Mutations in a nanobody modelled against a bacterial xylose isomerase-like TIM barrel domain-containing protein

Target sequence: MRSTRELCAYAKEKGDMPICCEVFDYDIDKKALIGPAHLAARYAKTIREEFDNFGLMVDLSHIPMIHETIEESILPVKEYIIHAHMGNTVIKSPECEAYGDNHPRFGFPNSENDVPELARYLRLLLTIGFLNEKTRPIVSFEVKPWKDEWPEAVIANAKRTLNLAWELV

Starting nanobody (VHH) sequence: QVQLVESGGGLVQPGGSLRLSCAASRSISSIEYLGWYRQAPGKERESVASHYLNDLTFYADSVKGRFTISRDNAKNTVYLQMNSLKPEDTAVYYCTTLEFPDSEFSWGQGTQVTVSS

The predicted pose of the binder on its target:
């Protein structure tokens, strides 16, 4: 809490810059536990009472890692989201090199996220008003190649997955 | 915090139907999110159906076309109509809500659904 307030105050002094904290990031203020979405919401609410330049980043790849559904992770923090990542994770095969916070491509074997999960995520972000044509918010991929995968093929896969997911929204 | 009580579970044959009800202890007319979750033995709980105030709904792929979530604000009740039931639908079904300012989900105690010959 204290360190976040100091950063928000400093960023406002230097140009009214936003401060973004990733939901479920273990590196934020030592006094605040940002695991479950409801705790992240409480934290963000407290900061927003004093600073209007604070927000949260959500990441589709982290949601399975904390055993929440997309709704459980996004709805409690909907008023505080200022950045979103689209990605994947492997949580059911600990022996996999891409296990955990390692951002394999969508549809990676034994992974959690593909077209249906991305579509559900995007539809929810649209429903809560984060995605809209007026503000054109930042939504970024976070994926990387594994084994002998070509980086260009991984990027192409991410773009195809996004296009297909939008058809389902 | 709202109290939720599920009912309508039971034993049913494959291909059958059940209607689950979730009675809320207070008005649900202002509750933004209502959901049904299920948990089979040895598995993580999963979202089955979700309903927003503006009548937007979401369904798990495994139940889409077979299950329908609805709300009756006058009766403070959320429903899950389950048709064409399969053995893999066997689980404890939980009703849940989310409302501000708490930003926490409220859960019922669950109702057992068993699909078996």

The site is a largely helical surface of the target, comprising residues from His38 to Lys45, His67 to Tyr80 and Pro116 to Thr127. All structures and binding outcomes are computational estimates, and none has been measured. Numbering is sequential along each chain and follows no antibody scheme. Every mutation is in the nanobody, and each variant is compared with the parent sequence, the best design up to that point.

Leu56→Ala alters CDR2 of the starting sequence, which has no reliable pose from which to read contacts. The variant is predicted to outperform its parent and is carried forward. The nanobody now settles on the site, with Ala56 just grazing target Thr127. So light a contact suggests that the benefit comes from removing an obstructive side chain.

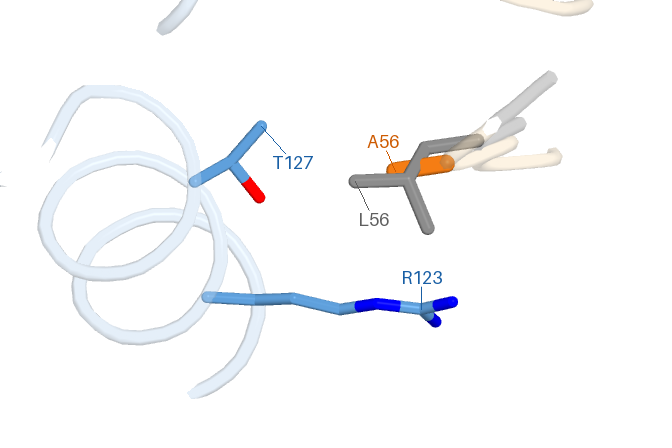
Leu56→Ala with target Arg123 and Thr127, showing the old side chain in gray, the new one in orange and target residues in blue. Here and below, any dashes link polar atoms that lie close in one sampled model; only those that persist from model to model count as bonds in the text.

Tyr52→Ala removes a CDR2 ring that lies against target Leu75, Leu124 and Thr127. The change sharply decreases predicted affinity, and no dependable pose remains. A methyl group probably cannot cover this largely nonpolar patch.

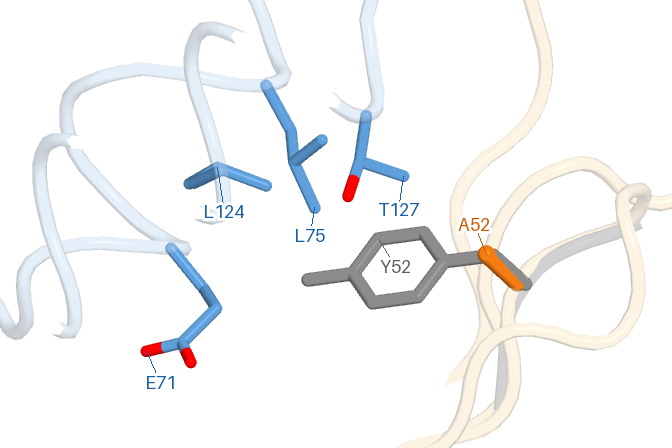
Tyr52→Ala superposed on the parent pose, with target Glu71, Leu75, Leu124 and Thr127.

Leu98→Trp enlarges a CDR3 residue that rests on target Leu75 and Pro76. With this mutation the parent is outperformed in the predictions, and Trp98 is retained. The indole keeps those contacts and reaches target Lys78, plausibly because its broad face covers more surface. Elsewhere, nanobody Ser50 gains a hydrogen bond to target Glu71, while nanobody Phe100 and Ser103 come to rest on target Glu79 and His38, respectively.

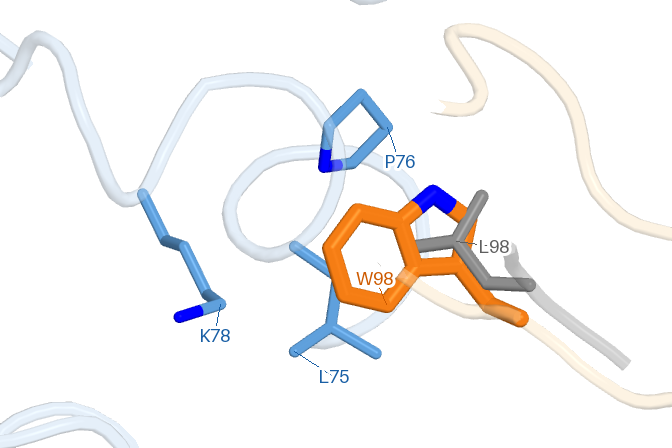
Leu98→Trp with target Leu75, Pro76 and Lys78.

Glu32→Leu replaces a CDR1 carboxylate that forms a salt bridge with target Lys78. The variant is predicted to underperform the parent sequence, which is kept. Leu32 still lies against the lysine, but nonpolar contact apparently does not make up for the missing charge pair.

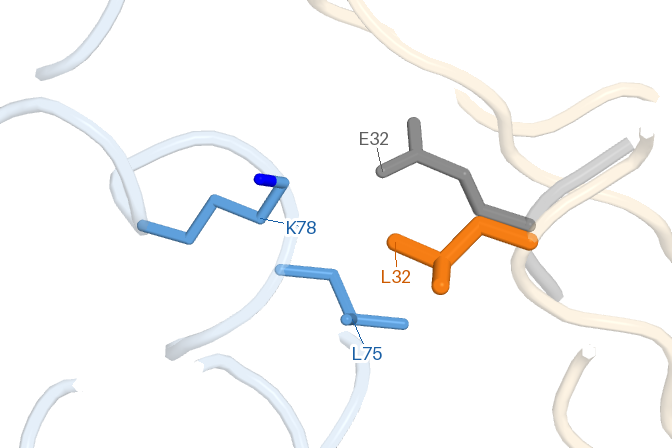
Glu32→Leu with target Leu75 and Lys78.

Asn54→His and Phe105→Asn are introduced together. Asn54, in CDR2, only brushes target Thr127, whereas Phe105, in CDR3, lies across target Glu71, Glu72, Leu75 and Pro76. The pair greatly lowers predicted affinity and leaves the placement uncertain. Exchanging a well-packed ring for a small amide is a plausible cause, but neither mutation is tested alone.

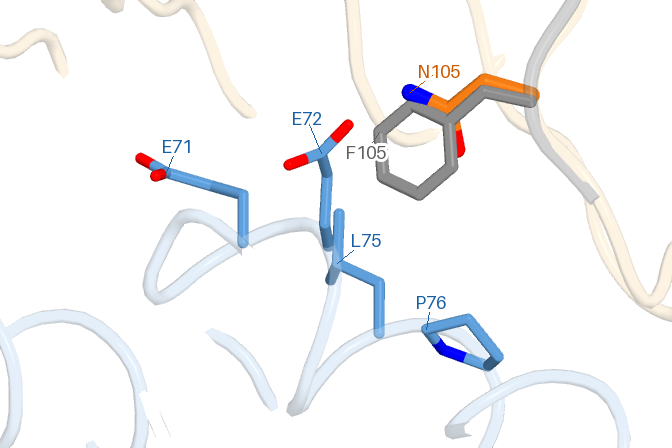
Phe105→Asn superposed on the parent pose, with target Glu71, Glu72, Leu75 and Pro76.

Glu32→Leu is next combined with Phe58→Arg, changing both the partner of target Lys78 and a CDR2 ring that sits on target Arg123 and Leu124. The parent is expected to be by far the better binder, and the variant has no settled pose. Since Glu32→Leu alone costs less, Arg58 probably adds to the damage, perhaps by bringing positive charge close to target Arg120 and Arg123.

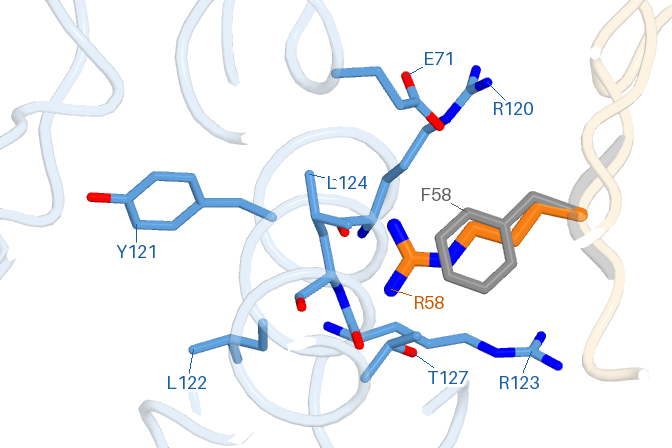
Phe58→Arg superposed on the parent pose, with target Glu71 and the Arg120 to Leu124 stretch, plus Thr127.

Ser103→Asn lengthens a CDR3 side chain that touches target His38. The variant falls short of the parent in the predictions. Asn103 contacts target Pro76 instead, and nanobody Glu104 also loses hold of His38. The larger side chain may displace this part of the loop.

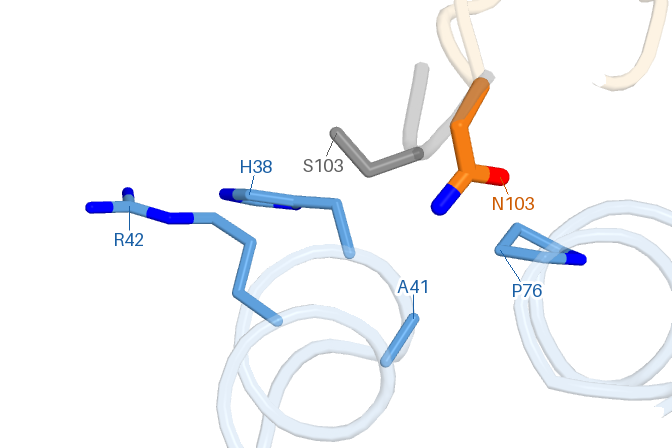
Ser103→Asn with target His38, Ala41, Arg42 and Pro76.

Ile31→Asp places a charge at a CDR1 position with no consistent target contact. Predicted affinity is about the same, and the parent is kept. Asp31 makes no lasting contact either, but nanobody Leu53 now meets target Thr127 and nanobody Phe58 meets target Arg120. Meanwhile, nanobody Glu32 loses its salt bridge to target Lys78, and nanobody Ser50 and Thr57 lose their hydrogen bonds to target Glu71 and Arg123. These gains and losses may roughly cancel.

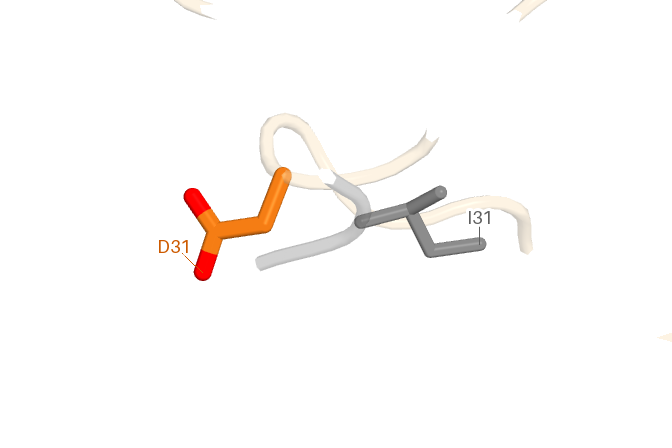
Ile31→Asp, with no target residue near enough to be drawn.

Tyr33→Trp enlarges a CDR1 ring lying on target Glu71 and Leu75. With this mutation, the parent is predicted to bind far better than the variant, which cannot be placed reliably. The space that accommodates a phenol may be too tight for an indole.

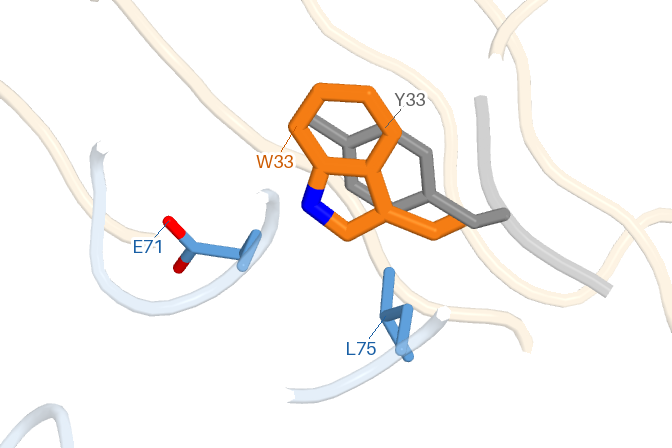
Tyr33→Trp with target Glu71 and Leu75.

Asp102→Ser removes a CDR3 carboxylate that only skims target Pro76. The variant is predicted to underperform the parent by a wide margin, and no clear pose emerges. The contacts do not explain this, although the aspartate might help shape the loop.

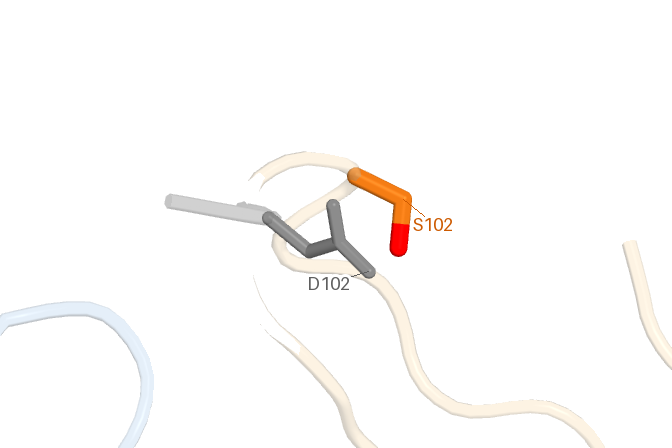
Asp102→Ser, with no target residue within drawing range.

Ser103→Arg puts a long cationic side chain in place of the serine that touches target His38. The change greatly decreases computed affinity, and the pose becomes unreliable. Together with the asparagine result, this suggests limited room, and repulsion from nearby target Arg42 could explain the heavier penalty.

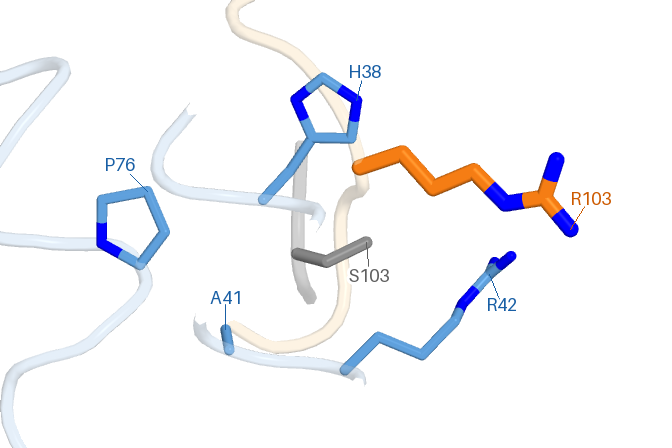
Ser103→Arg with target His38, Ala41, Arg42 and Pro76.

Phe105→Trp expands the ring that spans target Glu71, Glu72, Leu75 and Pro76. The parent remains much the better binder in the predictions, and the variant finds no convincing placement. Aromatic character alone seems insufficient here, and the phenyl ring probably fits a space that the indole overfills.

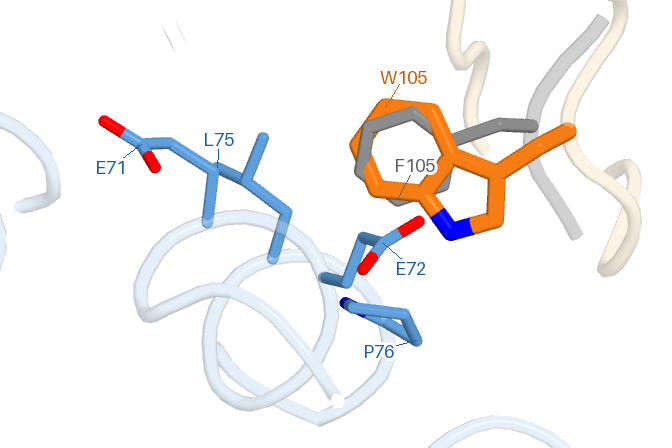
Phe105→Trp with target Glu71, Glu72, Leu75 and Pro76.

Tyr52→Ala is tried again, now in the parent containing Trp98, where the tyrosine still covers target Leu75, Leu124 and Thr127. The variant is predicted to fall far below the parent and again lacks a dependable pose. The added packing in CDR3 apparently cannot substitute for this ring.

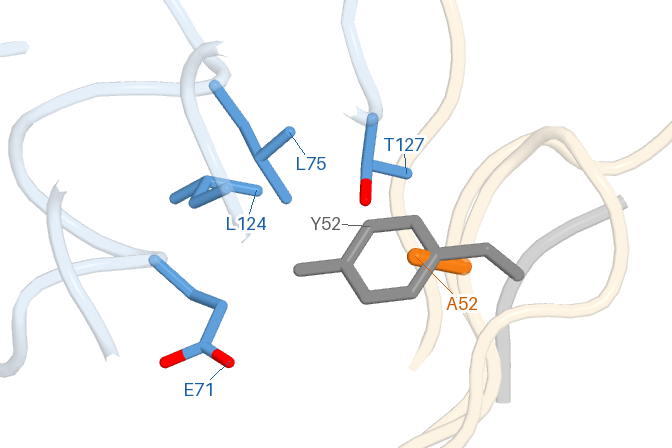
Tyr52→Ala overlaid on the parent pose, with target Glu71, Leu75, Leu124 and Thr127.

Tyr52→Phe and Thr57→Phe together remove the hydroxyl from that same ring and enlarge a CDR2 residue whose backbone hydrogen-bonds to target Arg123. The pair greatly increases predicted affinity, and both mutations are carried forward. Phe52 keeps the tyrosine's contacts, and Phe57 keeps the backbone bond. Nanobody Asn54 gains a hydrogen bond to the backbone of target Thr127, nanobody Ala56 presses more closely on that threonine, and nanobody Phe58 reaches target Arg120, although nanobody Ser50 loses its bond to target Glu71. CDR2 appears to seat more snugly, but the gain cannot be assigned to either mutation alone.

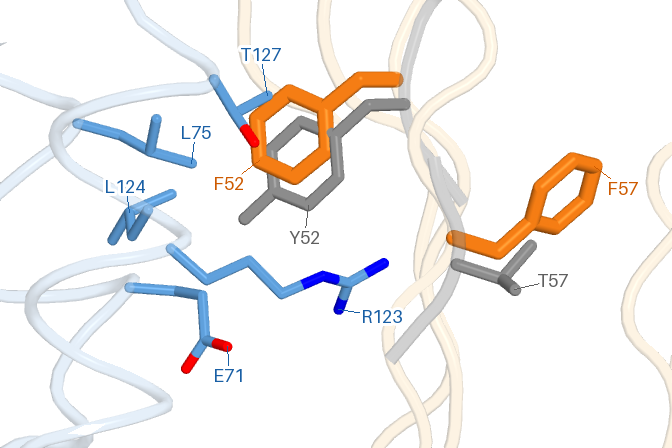
Tyr52→Phe and Thr57→Phe with target Glu71, Leu75, Arg123, Leu124 and Thr127.

Glu32→Leu and Phe52→Tyr remove the carboxylate paired with target Lys78 and restore the hydroxyl to the ring on target Leu75, Leu124 and Thr127. With both in place, the parent is expected to be far the better binder, and the variant has no well-defined pose. Glu32→Leu is already unfavorable by itself, and the hydroxyl may suit the nonpolar patch poorly, but their shares cannot be separated.

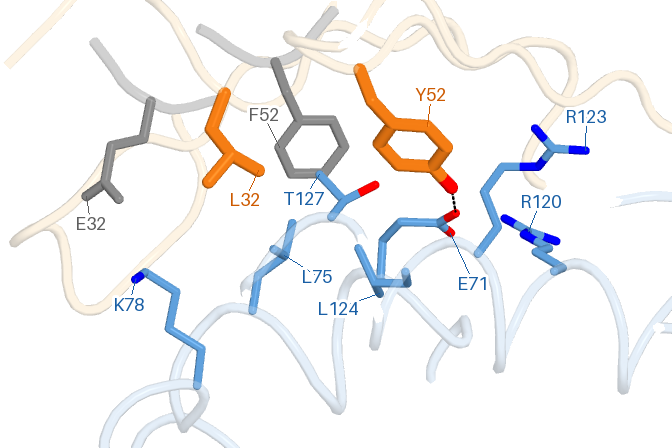
Phe52→Tyr and Glu32→Leu with target Glu71, Leu75, Lys78, Arg120, Arg123, Leu124 and Thr127.

The best design overall carries Tyr52→Phe, Leu56→Ala, Thr57→Phe and Leu98→Trp. It has a confidently modelled interface and is predicted to bind far better than the starting nanobody.

Final sequence: QVQLVESGGGLVQPGGSLRLSCAASRSISSIEYLGWYRQAPGKERESVASHFLNDAFFYADSVKGRFTISRDNAKNTVYLQMNSLKPEDTAVYYCTTWEFPDSEFSWGQGTQVTVSS

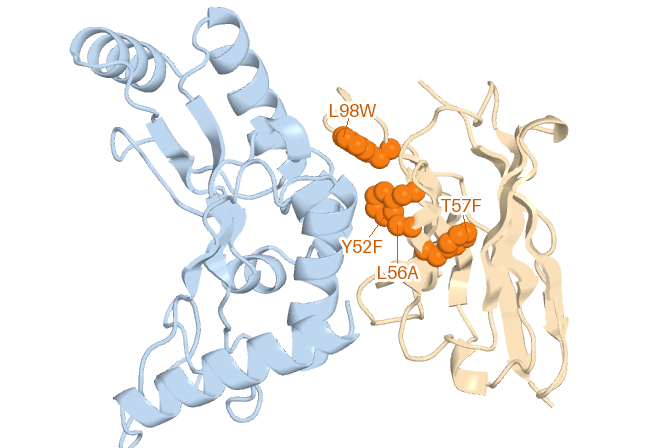
The final complex, with the target in pale blue, the nanobody in pale orange and side chains that differ from the start as orange spheres.

The predictions favor a binder that surrounds target Leu75 and its neighbors with aromatic rings of the right size: Tyr33, Phe52, Trp98 and Phe105. Nanobody Phe52 and Phe58 extend this cover over target Leu124 and Thr127. Small side chains are preferred at nanobody positions 56 and 103, as are the acidic Glu32, opposite target Lys78, and Asp102, whose role is unexplained. Phe57 is supported only in combination with Phe52.

Polar contacts complete the modelled interface. Nanobody Asn54 bonds to the backbone of target Thr127, and the backbones of nanobody Phe57 and Tyr59 bond to target Arg123 and Arg120. In the framework, which is not varied, Tyr37, Glu44 and Ser47 hydrogen-bond to target Thr69, His67 and Arg120, respectively, and nanobody Arg45 forms a salt bridge with target Glu72.

The predictions disfavor removing the ring at nanobody position 52, enlarging those at 33 and 105 to tryptophan, replacing the acids at 32 and 102 with the neutral residues tried, and lengthening Ser103. They also argue against arginine near the target's own arginines, at position 103 and probably at 58.